Mutating an antibody Fv against archaeal DsrE

An isoleucine in a loop, just past the end of a helix and beside an aspartate, marked this site on the archaeal sulfur reduction protein DsrE. The binder was an antibody Fv. All structures and effects of mutations were inferred from computer predictions, not measured.

Target sequence: MTKKIIVIVTQPPYGKEEAYGAIPLASAQTAVDNEAEVIFVSGGVHSVVKGQQTGYGSPAVWKKDVPSIENEIKEHLDIVNFYVVDSYLKKRGISDNEIIEGVKKITLSNLTDKILESDVTLVF

Starting Fv: VH: EVQLQESGPSLVKPSQTLSLTCSVTGDSDAYGALSWIRKFPGNKLEYMGYILSSGNSGYHPSLKSRISITRDTSKNQYYLQLNSVTTEDTATYYCARVQLKYWGQGTSVTVSS VL: DIVLTQSPATLSVTPGDSVSLSCRASQSVDDYLHWYQQKSHESPRLLIKYASTLVSGIPSRFSGSGSGTDFTLSINSVETEDFGMYFCQQSKRKPLTFGGGTKLEIK

Backbone model:
């Protein structure tokens, strides 16, 4: 039976491990034939901004040793679906062209619907 | 610039294991999943599976019981194994990277006795 | 699995014609729909990603539109190098699937 898992990322990626754990967790769900989505809200929306210098690891100094959150998202674009809540982007002055391609904007109402339709909701 | 090249046998007998290699050269910062896709006679494309930089793999459900995708990071090579092949596995096999933007030239594999 | 149905199977045109190729999904794929060209003896070439975003280096005569279940690849003023196979591919749900293709051939 396919389960729907959503992972909500609330924390910014700067100096925190929580955002980095969300993506492998979601990916692991798809490996066992569940559906997985990662949704960025609140401070978590900074993870979807292009070119961000995260405080947890730098862009790879050595190949694949220390991936940025941007590179983690890009590697998983065809494996899990990524969403960001539009109102939090607007509050932070983040424009559409700053967002990693493949991350889809949704409304708070869409987020509520996704939570109600999910079998498991995890918050990071 | 990323370049991909498939290699392996062009003829495999039924019930044997098909083993292919994808050799990747160029940009050492290539971070996308490495995917295997095959094209059957009649132009049908099938996404077979992927391997991530972490080493984790995911497979097409119809192939899960007999497919393995692995890598050797020291050689920058990726491997496809498909066990228990039949004539239905005759296809051109491709590796591809970065959301299927970069493709190898493909290698034609015939399964026949 | 999400089935992608491409139509027509074959489209015969004269260079200079403008054409539209259809891809219909068996369920919504939002805008996670991509288009490829494959010429004889070549590997697939990504043309359009996310329904409508033209890939860098692809001529502007190519464009994509649609969302949900109905998608169109348009070629404005077909050139001789455009003949070949065209495939759509969805990335909304695993497994990733391709359409059956449309052959664009000279009339």
């Amino acid at each position: 039976m396919t389960k729907k898992i959503i992972v909500i990322v609330t924390q910014p990626p700067y100096g925190k491990e929580e955002a980095y754990g969300a993506i492998p967790l979601a990916s692991a769900q798809t490996a066992v034939d569940n559906e997985a989505e990662v949704i960025f809200v609140s401070g978590g929306v900074h993870s979807v901004v292009k070119g961000q210098q995260t405080g947890y690891g730098s862009p790879a100094v050595w190949k694949k040793d220390v991936p940025s959150i941007e590179n983690e998202i890009k590697e998983h674009l065809d494996i899990v679906n990524f969403y960001v809540v539009d109102s939090y982007l607007k509050k932070r002055g983040i424009s559409d062209n700053e967002i990693i391609e493949g991350v889809k904007k949704i409304t708070l109402s869409n987020l509520t619907d996704k939570i109600l339709e999910s079998d498991v909701t995890l918050v990071f | 610039e990323v370049q991909l090249q498939e290699s392996g046998p062009s003829l495999v007998k039924p019930s044997q294991t098909l083993s292919l290699t994808c050799s990747v050269t160029g940009d050492s910062d290539a971070y996308g999943a490495l995917s295997w896709i095959r094209k059957f006679p009649g132009n049908k494309l099938e996404y077979m599976g992927y391997i991530l930089s972490s080493g984790n793999s995911g497979y097409h459900p119809s192939l899960k019981s007999r497919i393995s995708i692995t890598r050797d990071t020291s050689k920058n090579q990726y491997y496809l194994q498909l066990n228990s092949v039949t004539t239905e596995d005759t296809a051109t096999y491709y590796c591809a990277r970065v959301q299927l933007k970069y493709w190898g030239q493909g290698t034609s594999v015939t399964v026949s006795s | 699995d999400i089935v992608l149905t491409q139509s027509p199977a074959t489209l015969s045109v004269t260079p200079g014609d403008s054409v539209s190729l259809s891809c219909r999904a068996s369920q919504s794929v939002d805008d996670y729909l991509h288009w490829y060209q494959q010429k004889s003896h070549e590997s697939p070439r990504l043309l359009i990603k996310y329904a409508s975003t033209l890939v860098s280096g692809i001529p502007s005569r190519f464009s994509g539109s649609g969302s949900g279940t109905d998608f169109t690849l348009s070629i404005n003023s077909v050139e001789t190098e455009d003949f070949g196979m065209y495939f759509c591919q969805q990335s909304k749900r695993k497994p990733l699937t391709f359409g059956g293709g449309t052959k664009l051939e000279i009339k």

Numbering ran sequentially along each chain, not by an antibody scheme. H: and L: mark the binder's heavy and light chains, and unprefixed residues belong to the target. Initially, H:Tyr50, H:Leu52 and L:Lys94 surrounded that isoleucine, Ile79. Each candidate was made from, and compared with, the baseline, meaning the best design up to that point.

Candidate 1. With H:Y31R, L:D30S and L:L96M, the Fv was predicted to bind worse. H:Arg31 kept the tyrosine's contact with Lys74 and added Asn71. L:Ser30 lost the aspartate's faint contact with Tyr83 and Lys104, and L:Met96 only grazed Asp78, where leucine had packed. L:Arg93 also came near the like-charged Lys4. These light-chain changes may have outweighed the added contact.

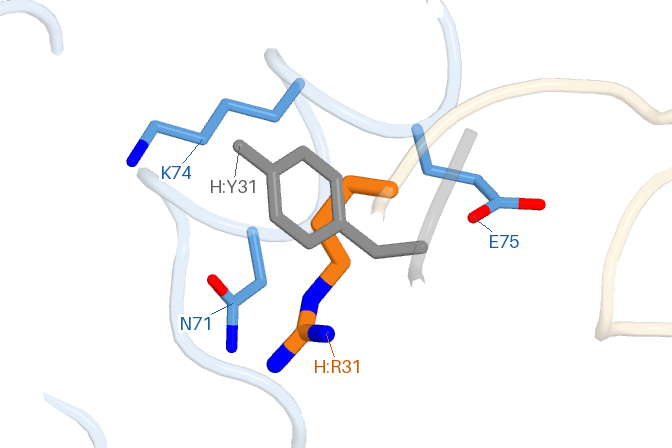
H:Y31R near Asn71, Lys74 and Glu75, with the old binder overlaid on the new pose, the old side chain gray, the new one orange and target residues blue. Throughout, dashed lines are the polar contacts of just the one model drawn; a bond that most other predictions lack is treated as absent in the text.

Candidate 2. The variant carrying H:S53N and L:Y50G was a far worse predicted binder than the baseline. H:Ser53 had made side-chain and backbone hydrogen bonds with Glu75, while L:Tyr50 had lain against Glu101 and Gly102. The model could no longer place the Fv reliably, and either mutation could have been responsible.

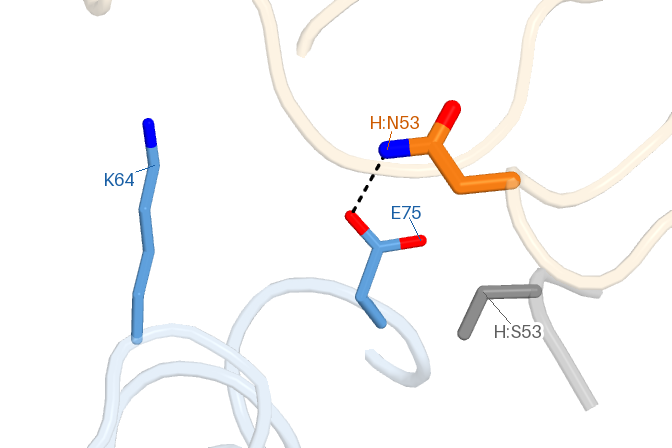
H:S53N with the target's Lys64 and Glu75.

Candidate 3. For H:S53Y with L:Y50T, the computed change in binding was a large decrease. Again no dependable complex emerged. Both positions retained a hydroxyl, but tyrosine may have been too long to reproduce serine's bonds to Glu75, and threonine too short to cover Glu101 and Gly102.

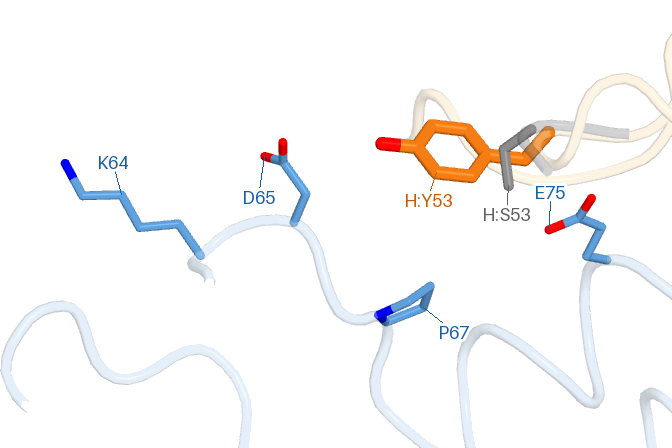
H:S53Y with the target's Lys64, Asp65, Pro67 and Glu75.

Candidate 4. Calculations indicated that H:S28I with L:Y50L strongly disfavored complex formation. The binding geometry was uncertain even with H:Ser53 intact. Since H:Ser28 had made no steady target contact, suspicion fell on the loss of L:Tyr50, whose flat ring could lie against a glycine more closely than branched leucine could.

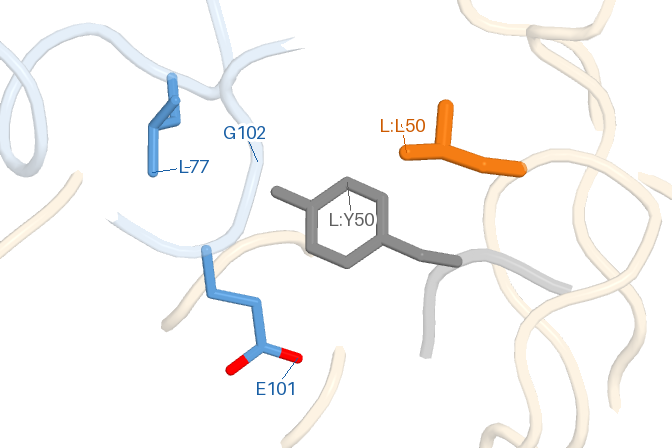
L:Y50L with Leu77, Glu101 and Gly102.

Candidate 5. Under H:A33L and L:D30E, the modelled interaction was favored. H:Ala33 had merely brushed Glu75, whereas leucine joined the hydrophobic packing around Ile79. L:Glu30, one carbon longer than aspartate, turned marginal contacts into a hydrogen bond with Tyr83 and a salt bridge with Lys104. L:Tyr32 gained packing on Asn81, and L:Lys92 paired with Glu37, although it also approached Lys114 and H:Lys64 lost its bond to the Ala31 backbone. Either mutation might have helped, and both entered the baseline.

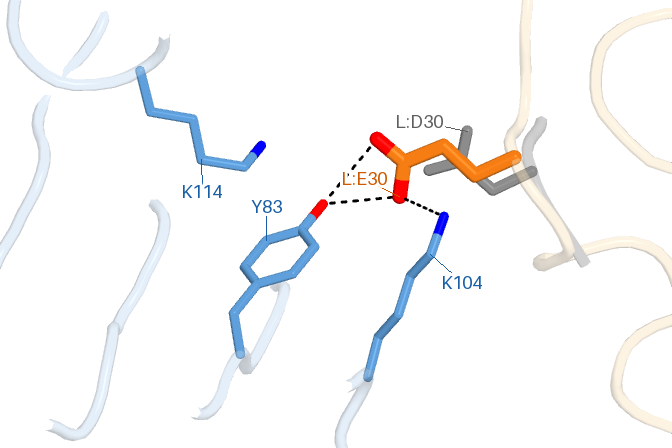
L:D30E with Tyr83, Lys104 and Lys114.

Candidate 6. H:L52Y and L:K92T were assessed together, and the computed verdict was a large loss. H:Leu52 had nestled against Glu75, His76 and Ile79, while L:Lys92 had engaged Glu37, Asn81 and Tyr83. No trustworthy arrangement remained. Tyrosine may have crowded the helix end, and threonine lacked lysine's reach and charge.

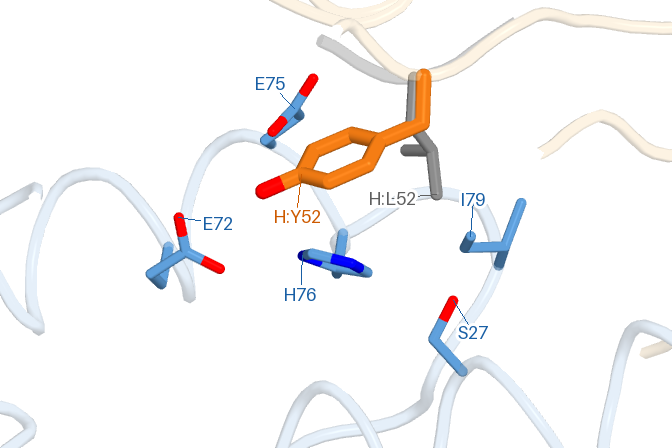
H:L52Y near Glu75, His76 and Ile79, with the variant overlaid on the earlier pose.

Candidate 7. When L:Y50K and L:L96I were made, the Fv was expected to bind far worse. Its placement was unresolved. L:Leu96 had only skimmed Asp78 in this baseline, so the tyrosine again looked the costlier loss. A positive charge offered to Glu101 apparently could not substitute for the ring.

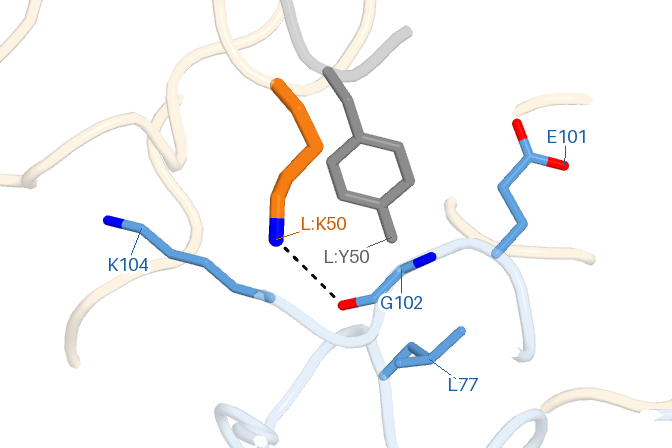
L:Y50K with Leu77, Glu101, Gly102 and Lys104.

Candidate 8. The variant with H:Y31S, L:Y32F and L:R93K was a better predicted binder than the baseline. L:Phe32 extended the tyrosine's packing on Asn81 to Tyr83 and Lys104, perhaps fitting closer without the hydroxyl. L:Lys93 kept arginine's salt bridge with Glu35 without its proximity to Lys4. H:Ser31 rested on Asn71, giving up Lys74 and a backbone hydrogen bond with Glu75, and L:Glu30 drew near the like-charged Glu37. All three mutations were kept, their individual contributions unknown.

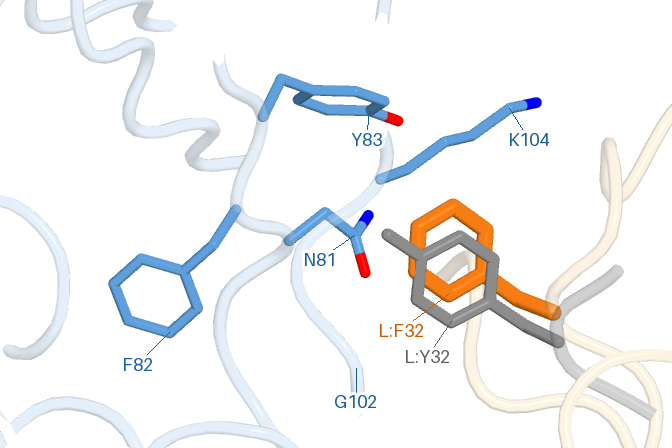
L:Y32F with Asn81, Tyr83 and Lys104.

Candidate 9. For H:S53D, L:Y50Q and L:L96P, the predicted change in binding was a steep decrease. The model found no convincing complex. Aspartate would have faced Glu75 with a like charge, glutamine removed the ring from Gly102, and proline could have distorted CDR-L3 near Asp78. Any of these might have sufficed.

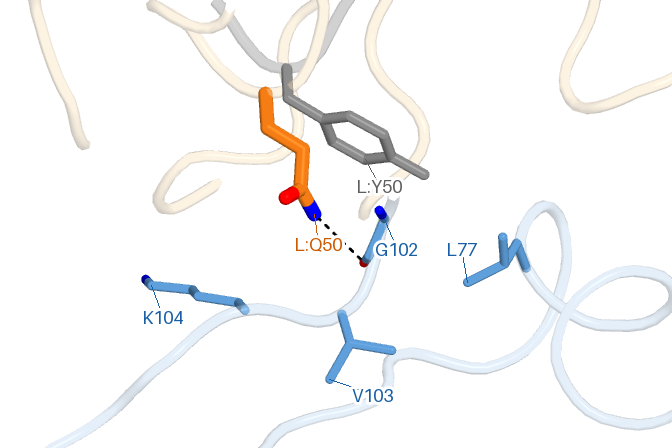
L:Y50Q with Leu77, Gly102, Val103 and Lys104.

Candidate 10. Calculations indicated that H:L100N, L:E30W and L:T53H together were roughly neutral toward complex formation. L:Trp30 exchanged glutamate's hydrogen bond to Tyr83 and salt bridge, by then with Lys114, for packing on both and on Ile106. L:His53 turned a faint contact with Glu101 into a hydrogen bond, while H:Asn100, like leucine, hardly reached Asp78. H:Gln99 gained a bond to Asp78, but L:Lys92 lost its bond to Tyr83 and L:Lys49 its packing on Glu101. Gains and losses seemed to cancel, and the baseline stood.

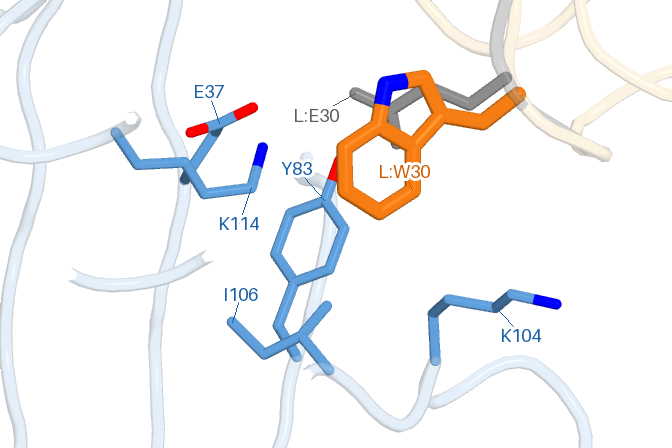
L:E30W with Tyr83, Ile106 and Lys114.

Candidate 11. Under H:S31Y and L:L96F, the predicted interaction was strongly disfavored. The restored H:Tyr31 packed on Lys74 instead of Asn71, L:Phe96 pressed on Asp78 and Ile79 where leucine had made little contact, and H:Leu33 also reached Asp78. These added contacts did not explain the drop, although crowding around Asp78 was possible.

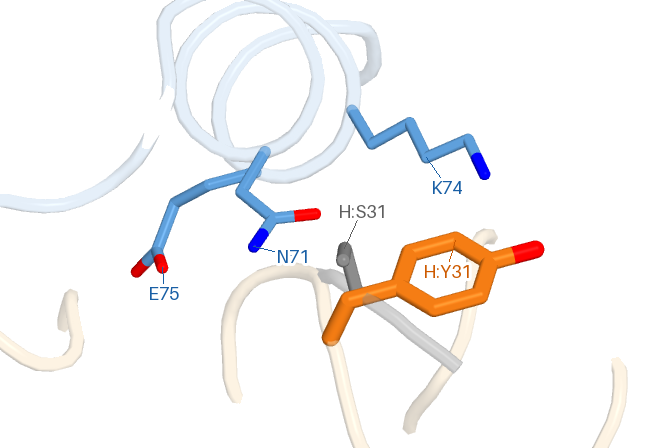
H:S31Y with Asn71, Lys74 and Glu75.

Candidate 12. H:S31R and L:K92H were evaluated, and the computed verdict was little change. H:Arg31 touched Asn71 as serine had. L:His92 kept the backbone hydrogen bond to Asn81 and added another there, while losing lysine's links to Glu37 and Tyr83. Relief of repulsion from Lys114 may have helped offset those losses. Neither mutation was retained.

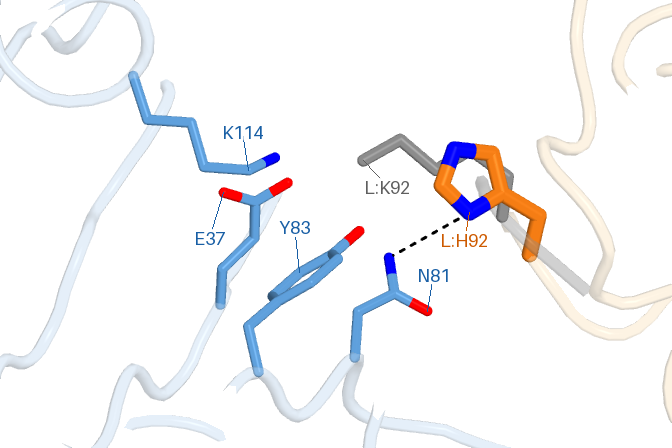
L:K92H with Glu37, Asn81, Tyr83 and Lys114.

Candidate 13. With L:E30V and L:D31T, the Fv was predicted to bind much worse. L:Glu30 had bonded to Tyr83 and Lys114, and L:Asp31 had formed a salt bridge with Lys104. With both acids gone, no reliable complex appeared. Candidate 10 had tolerated losing L:Glu30, but it kept L:Asp31 and supplied a large ring, so these small neutral residues probably left the lysine patch without a partner.

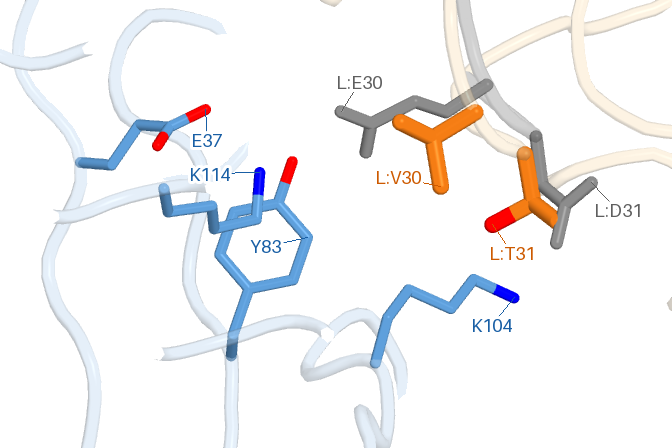
L:E30V and L:D31T with Glu37, Tyr83, Lys104 and Lys114.

Candidate 14. The variant combining H:S31R and L:K94H was a better predicted binder than the baseline. H:Arg31 packed on Pro67, where serine had met Asn71, and L:His94 rested on Thr30, where lysine had met Ile79. L:Lys92 lost both its bond to Tyr83 and its closeness to Lys114. The same arginine had brought no net gain in candidate 12, which hinted at the histidine, but it had a different partner and contact there. Both mutations joined the baseline.

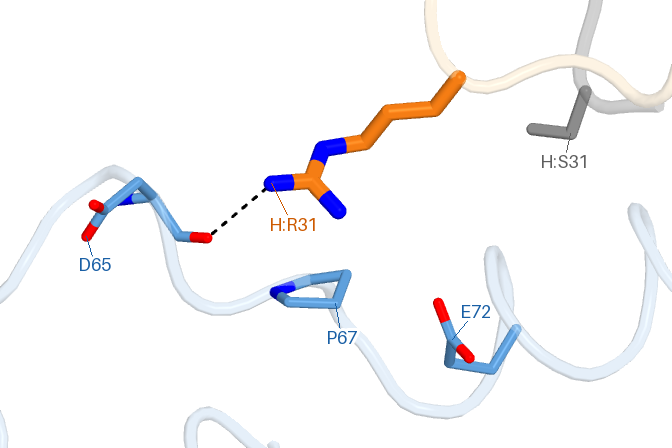
H:S31R near Asp65, Pro67 and Glu72, with the old binder overlaid on the new pose.

Candidate 15. For H:L52R with L:E30W, the computed change in binding was a large decrease. The Fv had no well-defined position, so neither leucine's contacts with Glu75, His76 and Ile79 nor glutamate's with Tyr83 and Lys114 had an evident replacement. Since L:Trp30 had been accommodated in candidate 10, arginine was the likelier cause. Like tyrosine earlier, it may have been too large and polar for the leucine's niche.

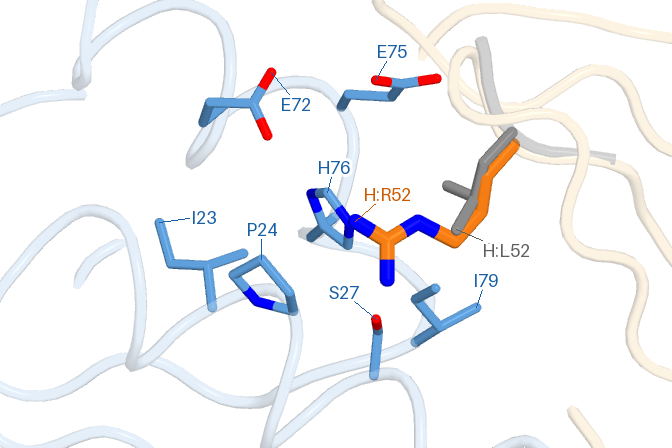
H:L52R near Glu72, Glu75, His76 and Ile79, with the variant overlaid on the earlier pose.

Candidate 16. Calculations indicated that H:R31L with H:Y50W left complex formation about unchanged. H:Leu31 lost Pro67 and only brushed Asn71 and Glu75. H:Trp50 preserved the tyrosine's packing on Ile79 and extended it to Ala31, while L:Lys92 lost a hydrogen bond to Asn81 and L:Leu96 its packing on Asp78. A larger aromatic seemed acceptable here, but the baseline was kept.

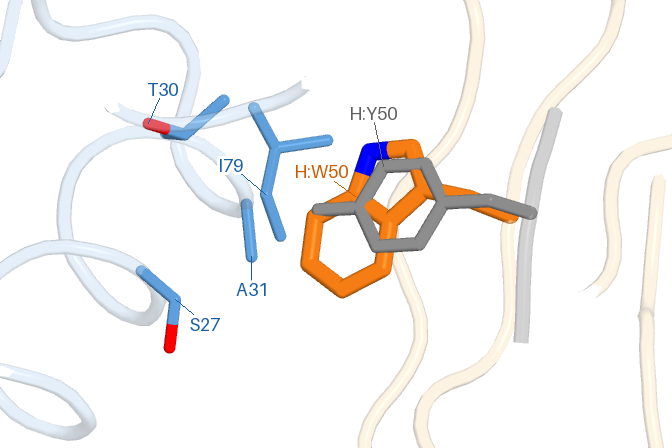
H:Y50W with Ser27, Thr30, Ala31 and Ile79.

Candidate 17. Under H:Y50R, L:F32Y and L:T53S, the modelled interaction was disfavored. H:Arg50 still touched Ile79, but put a charge against a hydrophobic side chain. L:Tyr32 kept Asn81 and Tyr83 but lost Lys104. L:Ser53 gained a hydrogen bond to Glu101, and L:Lys92 gained bonds to Asn81 and Tyr83. However, L:Ser91 lost its backbone bond to Asn81, L:His94 left Thr30, and L:Lys49 no longer packed on Glu101. Poorer packing plausibly outweighed the new bonds, and the mutations were dropped.

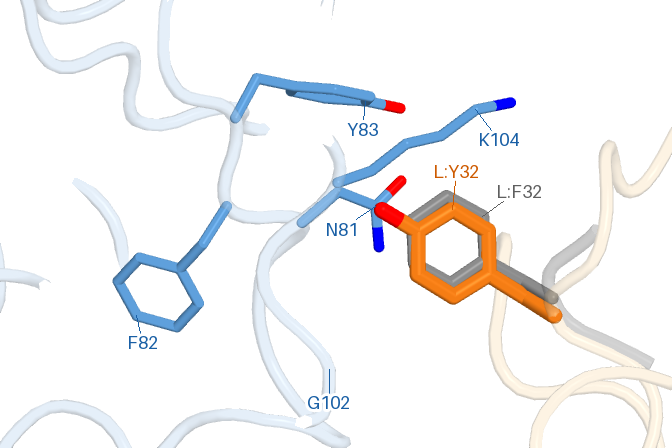
L:F32Y with Asn81, Tyr83 and Lys104.

Candidate 14 was the best design overall, with a confidently modelled interface and far better predicted binding than the start. Its net mutations were H:Y31R, H:A33L, L:D30E, L:Y32F, L:R93K and L:K94H.

Final Fv: VH: EVQLQESGPSLVKPSQTLSLTCSVTGDSDARGLLSWIRKFPGNKLEYMGYILSSGNSGYHPSLKSRISITRDTSKNQYYLQLNSVTTEDTATYYCARVQLKYWGQGTSVTVSS VL: DIVLTQSPATLSVTPGDSVSLSCRASQSVEDFLHWYQQKSHESPRLLIKYASTLVSGIPSRFSGSGSGTDFTLSINSVETEDFGMYFCQQSKKHPLTFGGGTKLEIK

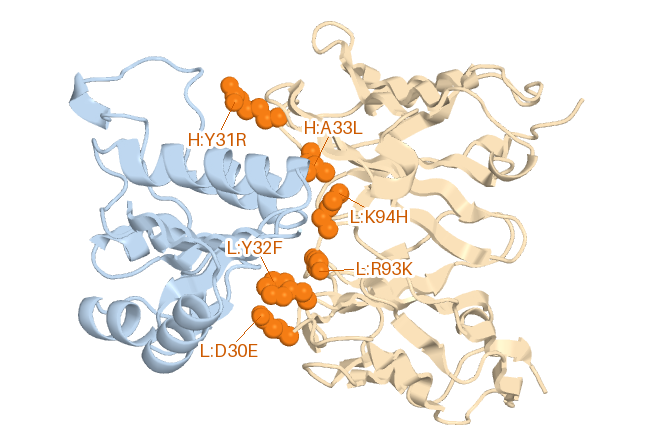
The whole final complex, with the target pale blue, the binder pale orange and side chains differing from the start as orange spheres.

No mutation was tested alone, so the site's preferences remained inferences. Around Ile79, the predictions favored hydrophobic packing from H:Leu33, H:Leu52 and an aromatic at H:50, with little H:Ser53 bonding to Glu75. On the light chain, they favored L:Tyr50 against Gly102, L:Phe32 across Asn81, Tyr83 and Lys104, and L:His94 on Thr30. They also favored matched charges: L:Glu30 and L:Asp31 facing Lys114 and Lys104, and L:Lys93 facing Glu35. The salt bridges from H:Lys64 to Asp33 and L:Lys49 to Glu101 persisted but were never probed. H:31 accepted varied side chains, and L:92 tolerated histidine bonding to Asn81.

The predictions argued most consistently against replacing L:Tyr50. They also cautioned against larger, more polar residues at H:52, arginine at H:50, and removing both CDR-L1 acids. Changes to H:Ser53 and L:Leu96 appeared only in losing candidates, although the serine was never changed without L:Tyr50, and the leucine's contact was modest.